The surface covered by this nanobody lies on a copper-binding protein from Sphingosinicella humi. It consists of short strands and neighboring loops that display acidic and small polar side chains, with a tyrosine and the methionine of a short helix to one side.

Target sequence: MRNLLALPLLLLAPAQPDWSQAQTLTVNLSNYDFDPERLQLQSGRPYRLHLVNTSSDGHNFAAPNFFRAATIAPGDRERVKKGKVEVHAGETADIRLVAPAAGEYKLHCSHFMHGPMGMKGKIVVQ

Starting nanobody: QVQLVESGGGLVQVGGSLRLSCVVSGSVSGIILVGWYRQAPGKRREMVADIFSDGRLDYAGSVKGRFTISRDNAKKTSYLQMNNVKPEDTGVYYCRLKGRSRYWGQGTQVTVSS

Folding the sequences together gives this model.
């Protein structure tokens, strides 16, 4: 009788994005403005979205379709609420994410009247 | 054709003063605000000051009490008075006009030296 040694199945954890490779994308939120107004990302790449509000008003980065389609780092998920990131007066916020499938994603500030007054942009994933 | 032209930049000593000007040429309707942004070397462009069409003012915390934004509507000009300048104020200063569209100037360099 020959004994077959059963090799244990080594279960490897899924690969995590290498956040040390994340490109920083800085977006300034100011009165009725995103700068840049048009963000350009490459699908499947890791990014650090660095949101800066130097104004004395609260603003947010509202992009519900973008955040729904992106893969958000687990430690940053709670900062994205209802498809938006709040950035209080004088504060910053960071969201690490992997860019979603190629496409155009709407960006606006959802604070009262900010969008209608032109606080809009777009996120272009290529 | 709307153009914004900044001037008044240059070399200024720490603790000194400088006044920047932004002249708007062309026709712009529906002006919401005129503002100043700056970009330090190797850094992102950031908001410095805004003056709204209704006269409300907003300043970045880093410049409050040192900088004053103002305007002269007859001259179609916005001003940024920079007092008690610091090394971190070094950068290219851009005028911005927000109406139906957004307009930027080409920038004026400010260099703060000790």
């Amino acid at each position: 009788m020959r004994n077959l040694l059963a090799l244990p199945l080594l279960l490897l954890a899924p690969a995590q994005p290498d956040w040390s490779q994340a490109q920083t994308l800085t977006v300034n939120l100011s009165n009725y403005d995103f700068d840049p107004e048009r963000l350009q990302l490459q699908s499947g790449r890791p990014y650090r979205l660095h949101l800066v509000n130097t104004s004395s008003d609260g603003h947010n980065f509202a992009a519900p379709n973008f955040f729904r389609a992106a893969t958000i780092a687990p430690g940053d998920r709670e900062r994205v609420k209802k498809g938006k990131v709040e950035v209080h007066a004088g504060e910053t916020a960071d969201i690490r994410l992997v860019a979603p499938a190629a496409g155009e994603y709407k960006l606006h500030c959802s604070h009262f009247m900010h969008g209608p007054m032109g606080m809009k942009g777009k996120i272009v994933v290529q | 054709q709307v153009q914004l032209v900044e001037s008044g930049g240059g070399l200024v000593q720490v603790g000194g003063s400088l006044r920047l000007s932004c002249v708007v040429s062309g026709s712009v309707s529906g002006i919401i605000l005129v503002g100043w942004y700056r970009q330090a070397p190797g850094k992102r462009r950031e908001m410095v000051a805004d003056i709204f069409s209704d006269g409300r003012l907003d300043y970045a915390g880093s410049v409050k009490g040192r900088f004053t934004i103002s305007r002269d509507n007859a001259k179609k000009t916005s001003y940024l008075q920079m007092n008690n300048v610091k090394p971190e104020d070094t950068g290219v200063y851009y005028c911005r006009l927000k109406g139906r569209s957004r307009y930027w100037g080409q920038g004026t360099q400010v260099t703060v030296s000790s």

Residues are numbered sequentially along each chain, without an antibody numbering scheme. At the start, the binder's CDR1 rests on target N31, Y32 and M117, while CDR2 spans target N31, Y32 and the S55 to D57 loop. CDR3 faces target D33, E37 and G118, and framework residues lie along the strands. All structures and binding effects described here are computed by a structure prediction model, and none is measured in the laboratory. Each round makes mutations in the best binder so far, called the reference, and is judged against it.

Round 1 makes L33→I + D58→K + Y59→H + R102→Y, and the variant ranks far lower than the starting design. In the reference, binder D58 in CDR2 hydrogen bonds to target N31 and S56, and binder R102 in CDR3 forms salt bridges with target D33 and E37. Binder L33 lies against target N31 and Y32, while binder Y59 only grazes target T54. The model cannot place the variant reliably. The charge changes are plausible causes, but no mutation is isolated.

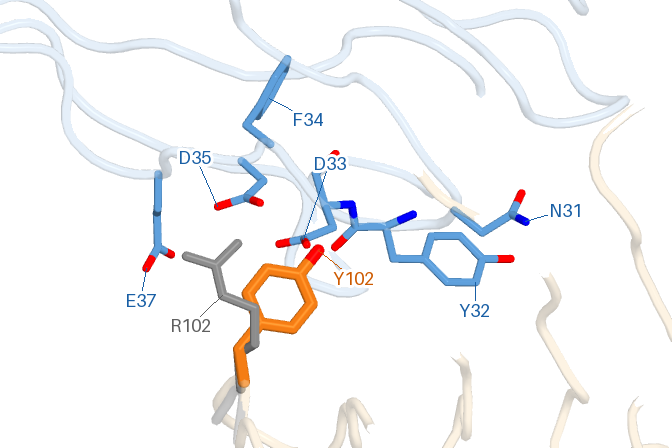
R102→Y, with the variant laid onto the earlier pose near target D33, F34 and E37, showing the old side chain in gray, the new one in orange and target residues in blue. The close-ups each come from a single predicted structure, whose polar contacts are dashed; a bond that most other predictions lack is treated as absent in the text.

Round 2 tries I32→V in CDR1, which is predicted to be tolerated, with the rank about unchanged. Valine is one carbon smaller but touches the same target residues, Y32 and M117, so that carbon appears dispensable. The starting design remains the reference.

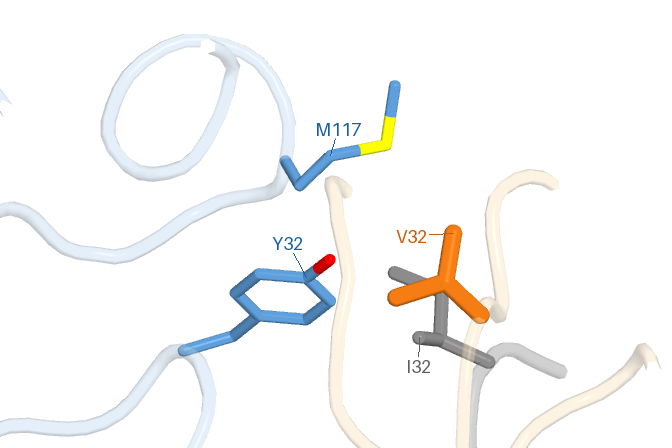
I32→V beside target Y32 and M117.

In round 3, F52→N in CDR2 gives a large predicted loss. The phenylalanine ring lies against target N31 and Y32, and with asparagine there is no trustworthy model of the complex. A small polar amide probably cannot replace the broad packing surface of the ring.

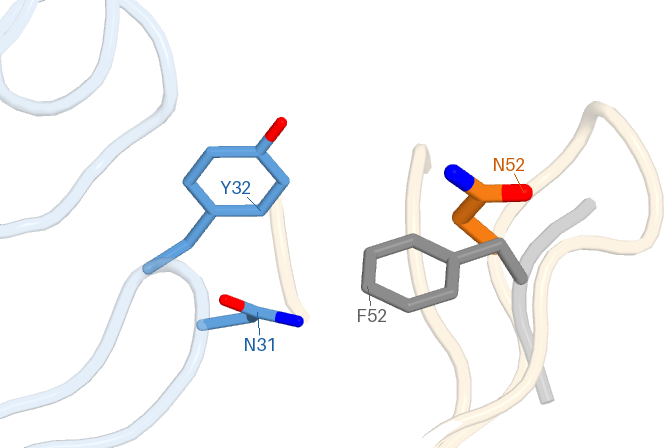
F52→N beside target N31 and Y32.

Round 4 makes R96→K in CDR3, and the variant is more likely to bind, by the model. Lysine keeps the arginine's packing and salt bridge with target D33 but gives up its hydrogen bond to the backbone of target N31. Nearby, binder K98 picks up that backbone and target D33, and binder R102 reaches the backbone of target Y32, while some packing is lost elsewhere. The slimmer cation may give its neighbors room to settle. K96 is carried forward in the new reference.

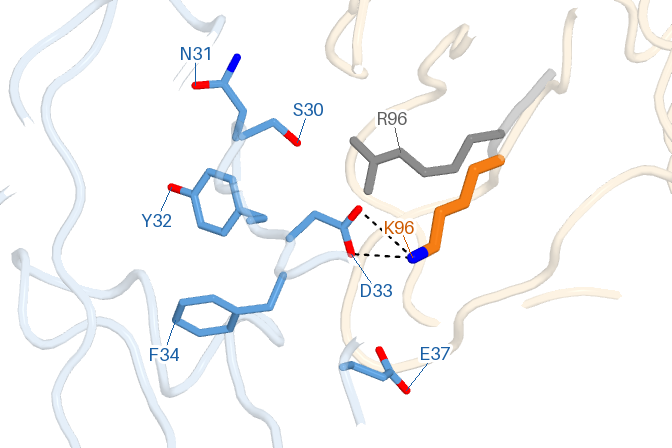
R96→K near target N31, Y32 and D33.

Round 5 pairs K98→L + R100→P in CDR3, a combination predicted to be very damaging. Binder K98 hydrogen bonds to target S30 and the N31 backbone, whereas leucine leans on target Y32. Binder R100 only brushes target P116 and M117, and proline makes no lasting contact. The hydrogen bond from binder D50 to target N31 also disappears. Lost polar contacts or a loop constrained by proline could each be responsible.

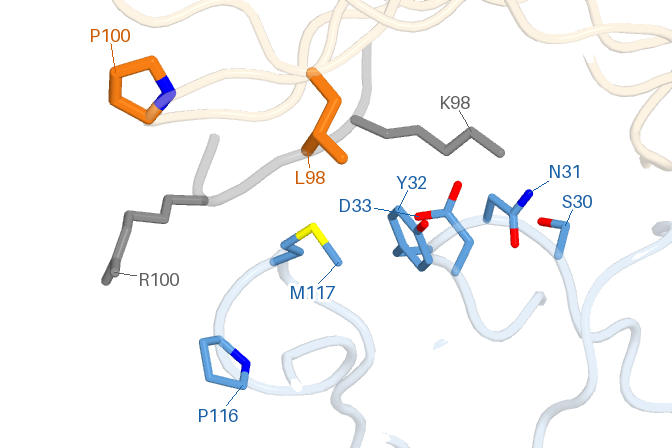
K98→L + R100→P near target S30, N31, Y32, P116 and M117.

Round 6 pairs K98→V + R102→K, also in CDR3, for a predicted gain. Valine trades the lysine's hydrogen bonds for packing on target Y32. Binder K102 keeps the arginine's salt bridges to target D33 and E37 and its hydrogen bonds to the target backbone at Y32 and G118, and adds packing on G118. Binder K96 loses its salt bridge to target D33 as framework R45 gains one. Neither mutation can be credited alone, but the binder evidently does not need a charge at 98. Both enter the reference.

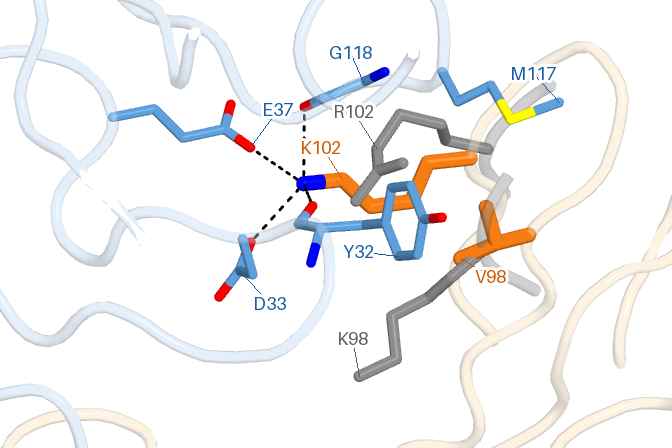
K98→V + R102→K, with the old binder laid onto the new pose, among target Y32, D33, E37 and G118.

With I32→V + F52→S + D58→N + K96→M, round 7 ranks far lower. Serine at binder 52 no longer reaches target N31. Asparagine at 58 holds the backbone of target S56 but lacks the aspartate's hydrogen bonds to the N31 and S56 side chains. Methionine at 96 cannot make the hydrogen bond that lysine offers the target N31 backbone in the current reference. Since the valine keeps its contacts and is tolerated in round 2, the weakened network around target N31 is the likelier cause.

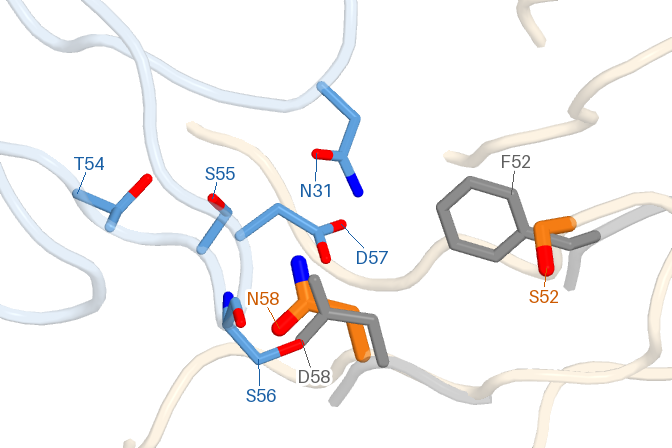
F52→S + D58→N near target N31, S55 and S56.

With G30→N + I32→V + G99→Q + S101→R, round 8 ranks higher. In CDR1, binder position 30 makes no stable contact before or after, and V32 still sits on target Y32 and M117. In CDR3, positions 99 and 101 continue merely to skim target M117. What is new is a hydrogen bond between the backbones of binder K102 and target M117. This may reflect a shift in CDR3, but the mutated side chains' own contacts do not explain the result. All four mutations pass into the reference.

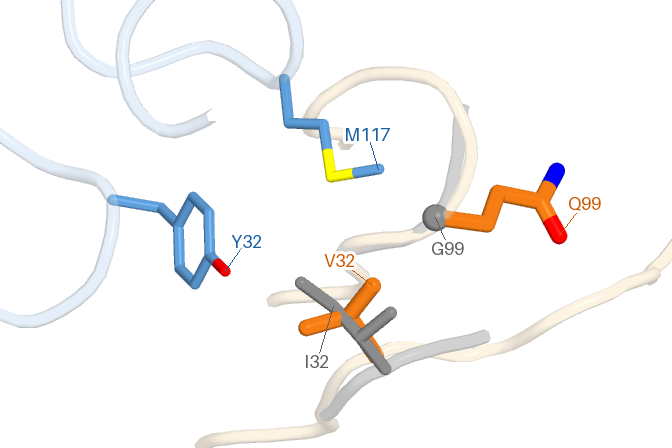
I32→V + G99→Q beside target Y32 and M117.

Round 9 introduces V32→M + F52→S + D58→Y + R100→W and is much less likely to bind, by the model. Methionine keeps target M117 but leaves Y32, and serine again loses target N31. Tyrosine lies along target T54, S55 and S56 without the aspartate's hydrogen bonds, while tryptophan only grazes target M113, P116 and M117. The added bulk apparently fails to make up for the specific contacts removed.

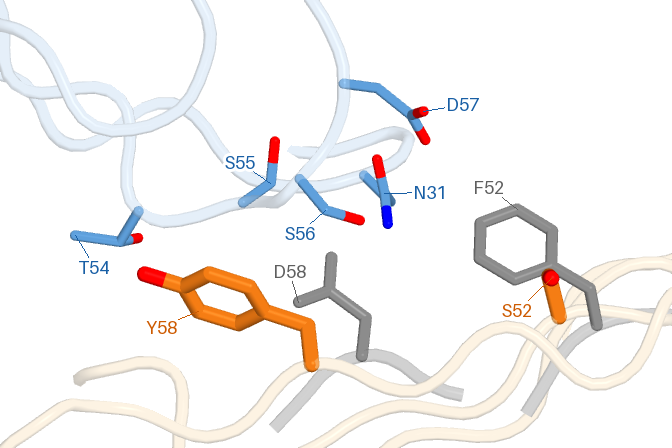
F52→S + D58→Y near target N31 and the T54 to D57 loop.

Round 10 makes the single mutation K102→L, a large predicted loss. The backbone hydrogen bond to target M117 survives, but the salt bridges to target D33 and E37 go, along with the hydrogen bonds to the target backbone at Y32 and G118. Carboxylates and backbone carbonyls make a natural site for a cation, and leucine has nothing polar to offer them. A new salt bridge from binder R45 to target E37 is evidently not enough to compensate.

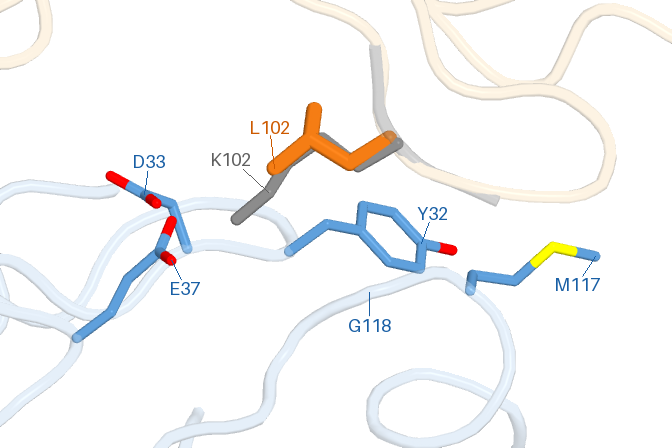
K102→L among target Y32, D33, E37, M117 and G118.

In round 11, R56→Q + V98→Y is predicted to be strongly damaging. In the reference, binder R56 in CDR2 forms a salt bridge with target D57, and binder V98 touches target Y32. Glutamine removes the charge, and tyrosine may be too large for the valine's space. The variant has no dependable pose, so the two explanations cannot be told apart.

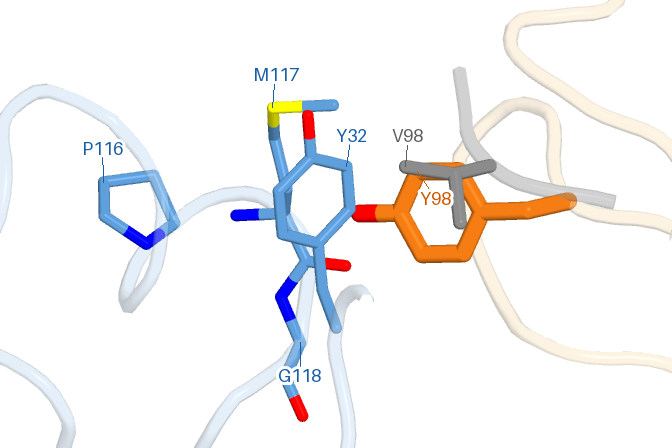
V98→Y near target Y32, P116, M117 and G118.

Round 12 combines L33→W + D58→G and ranks far below the reference. Binder L33 in CDR1 rests on target Y32, where tryptophan would need much more room. Glycine removes the side chain that bonds to target N31 and S56. The model does not settle on a binding arrangement, so both crowding and lost hydrogen bonds remain conjectures.

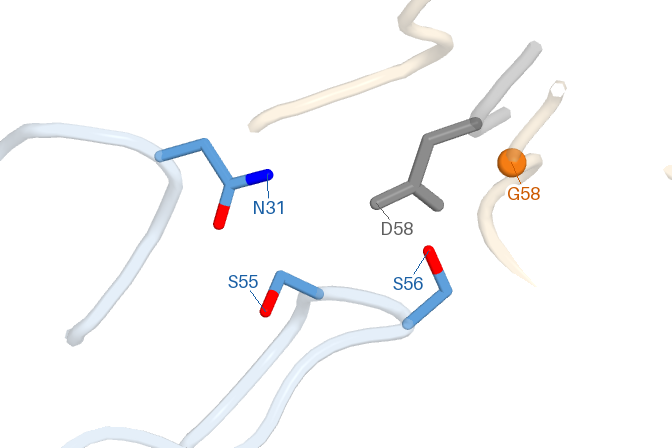
D58→G near target N31, S55 and S56.

Round 13 tests D58→Y alone, and the predicted loss is large. Tyrosine touches target S56 but makes none of the aspartate's hydrogen bonds, and binder F52 loses its packing on target N31. A bulky ring seems to suit this small polar site poorly. The mutation is enough by itself to cause a drop like that of round 9, though its partners there may also contribute.

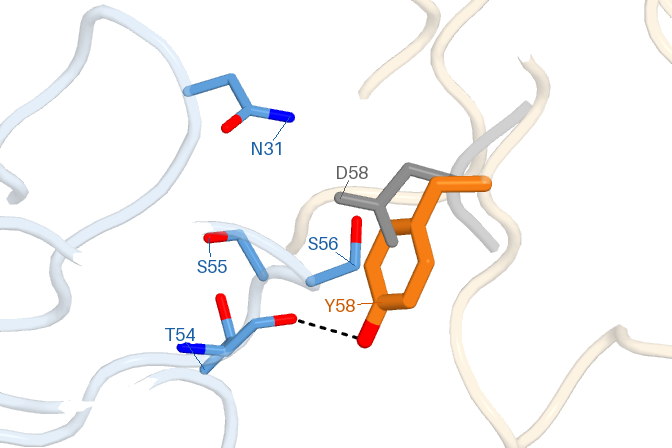
D58→Y beside target N31, T54, S55 and S56.

Round 14, D58→K + R100→H, leaves the design far less likely to bind, by the model. No convincing pose emerges. Binder R100 has only glancing contact with target P116 and M117, so suspicion falls mainly on position 58, where a short hydrogen bond acceptor becomes a long donor. The nearby target D57 might seem to invite a positive charge, but neither this round nor round 1 supports that idea.

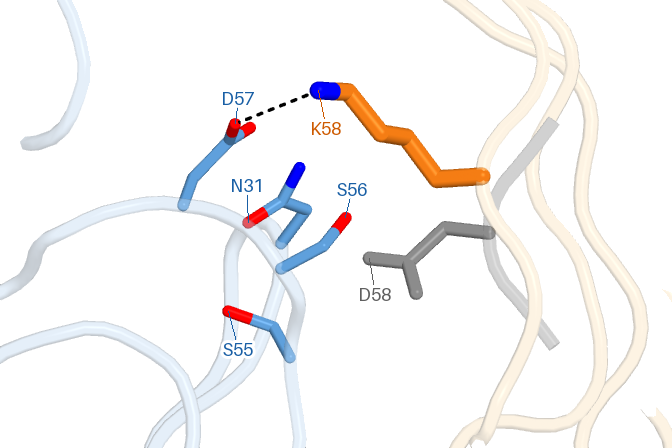
D58→K near target N31, S55, S56 and D57.

Round 15 tests D58→G alone, and it ranks lower. Glycine retains only a faint contact with target S56. Binder L33, F52 and K102 gain packing around target N31 and Y32, while the backbone bond from K102 to target M117 is lost. The drop is clear but smaller than with tyrosine, which suggests that an empty site costs less than an ill-fitting occupant. It is also smaller than in round 12, implying that L33→W adds harm there.

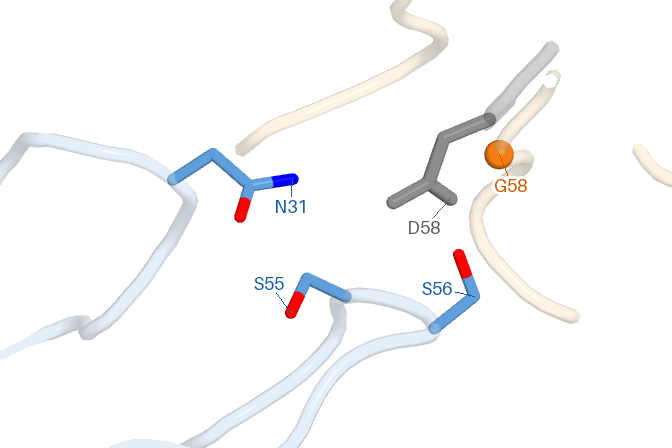
D58→G beside target N31, S55 and S56.

Round 16 makes V32→F + L33→Q + F52→L + R100→K, with a large predicted loss. Phenylalanine at binder 32 touches target M117 but no longer Y32. Glutamine still meets target Y32, leucine still meets target N31, and lysine stays at the fringe. In the binder framework, Y37 loses its packing on target D33 and R44 its salt bridge to target D35. A poorer fit around target Y32 is possible, but these modest changes do not fully explain the size of the drop.

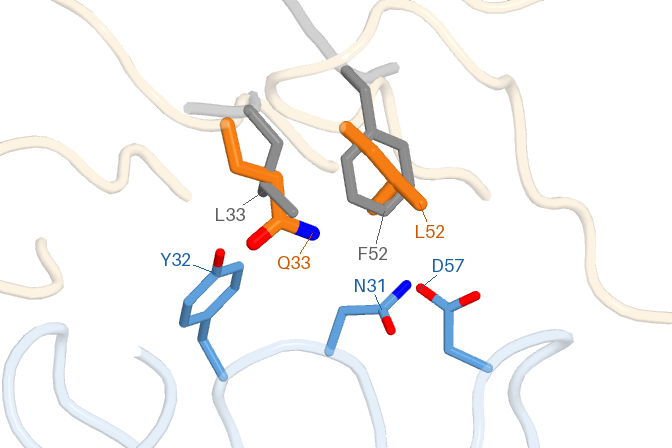
L33→Q + F52→L near target N31, Y32 and D57.

In round 17, Q99→S + K102→L in CDR3 ranks much lower. Binder Q99 hardly engages target M117, whereas binder K102 bridges target D33 and E37. The variant cannot be placed with confidence. Since K102→L alone gives a large predicted loss in round 10, the missing cation is the probable cause, and serine does not rescue it.

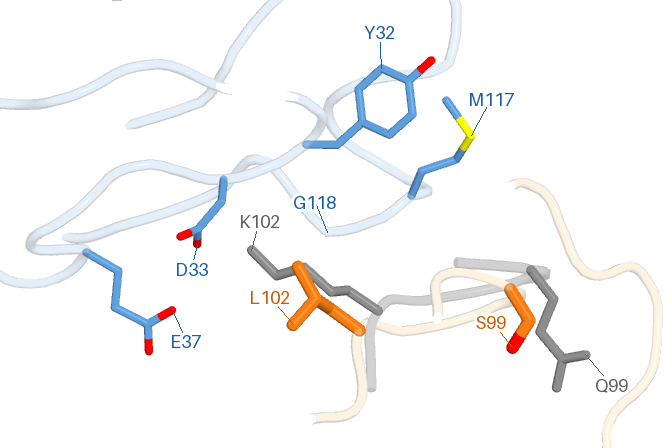
Q99→S + K102→L among target Y32, D33, E37, M117 and G118.

Round 18 brings V32→L + D58→S, which is predicted to be severely damaging. Leucine keeps target Y32 but loses M117. Serine hydrogen bonds to the side chain of target S56 but misses its backbone and target N31, and binder F52 also comes away from N31. A hydroxyl seems unable to span the site as the carboxylate does, although the leucine may share responsibility.

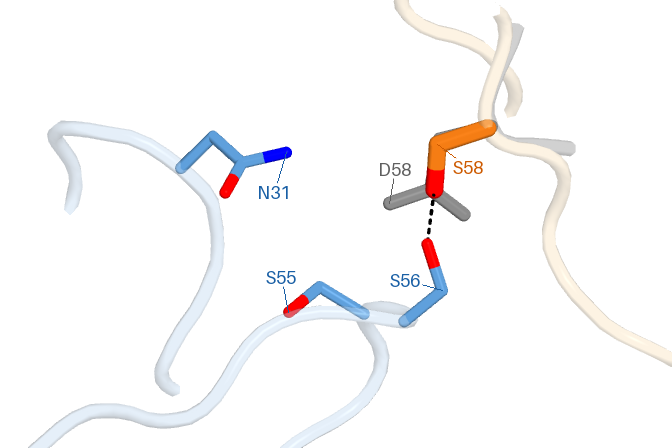
D58→S beside target N31, S55 and S56.

The best design overall is the reference set in round 8, which ranks far higher than the start and has a confidently predicted interface. It carries G30→N + I32→V + R96→K + K98→V + G99→Q + S101→R + R102→K.

Final nanobody: QVQLVESGGGLVQVGGSLRLSCVVSGSVSNIVLVGWYRQAPGKRREMVADIFSDGRLDYAGSVKGRFTISRDNAKKTSYLQMNNVKPEDTGVYYCKLVQRRKYWGQGTQVTVSS

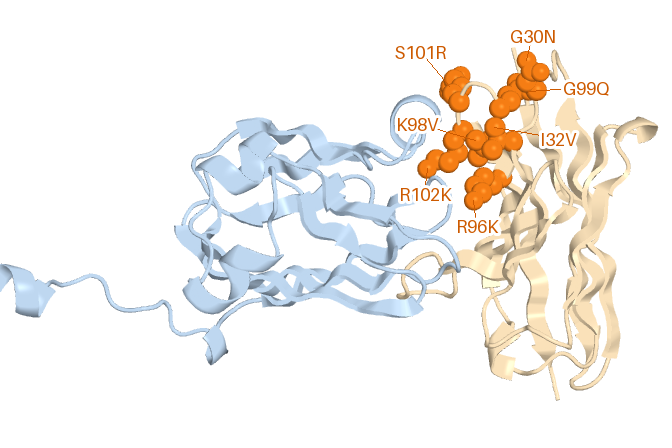
The whole final complex, with the target in pale blue, the binder in pale orange and the side chains that differ from the start as orange spheres.

On this target, the predictions favor a binder with three features, each supported by single mutations. Aspartate at 58 links target N31 to S56, phenylalanine at 52 covers target N31, and a cation at 102, lysine in the best design, sits between target D33, E37 and nearby backbone carbonyls. Around these, the favored design puts modest aliphatic side chains at binder 32, 33 and 98 against target Y32, with valine or isoleucine at 32 also reaching target M117. Lysine is preferred to arginine at binder 96, and binder R56 pairs with target D57. Binder D50 and framework residues Y37, R44, R45, M47 and W104 complete the modelled interface, though none is varied here.

The predictions argue against replacing binder D58, putting a small polar residue at 52, or removing the charge at 102. Large aromatics at binder 32, 33 or 98 and proline at 100 also appear only in lower-ranking designs, but always with other mutations, so that warning is less certain. Binder positions 30, 99 and 101 make little contact with the target and, by the model, accept larger polar side chains.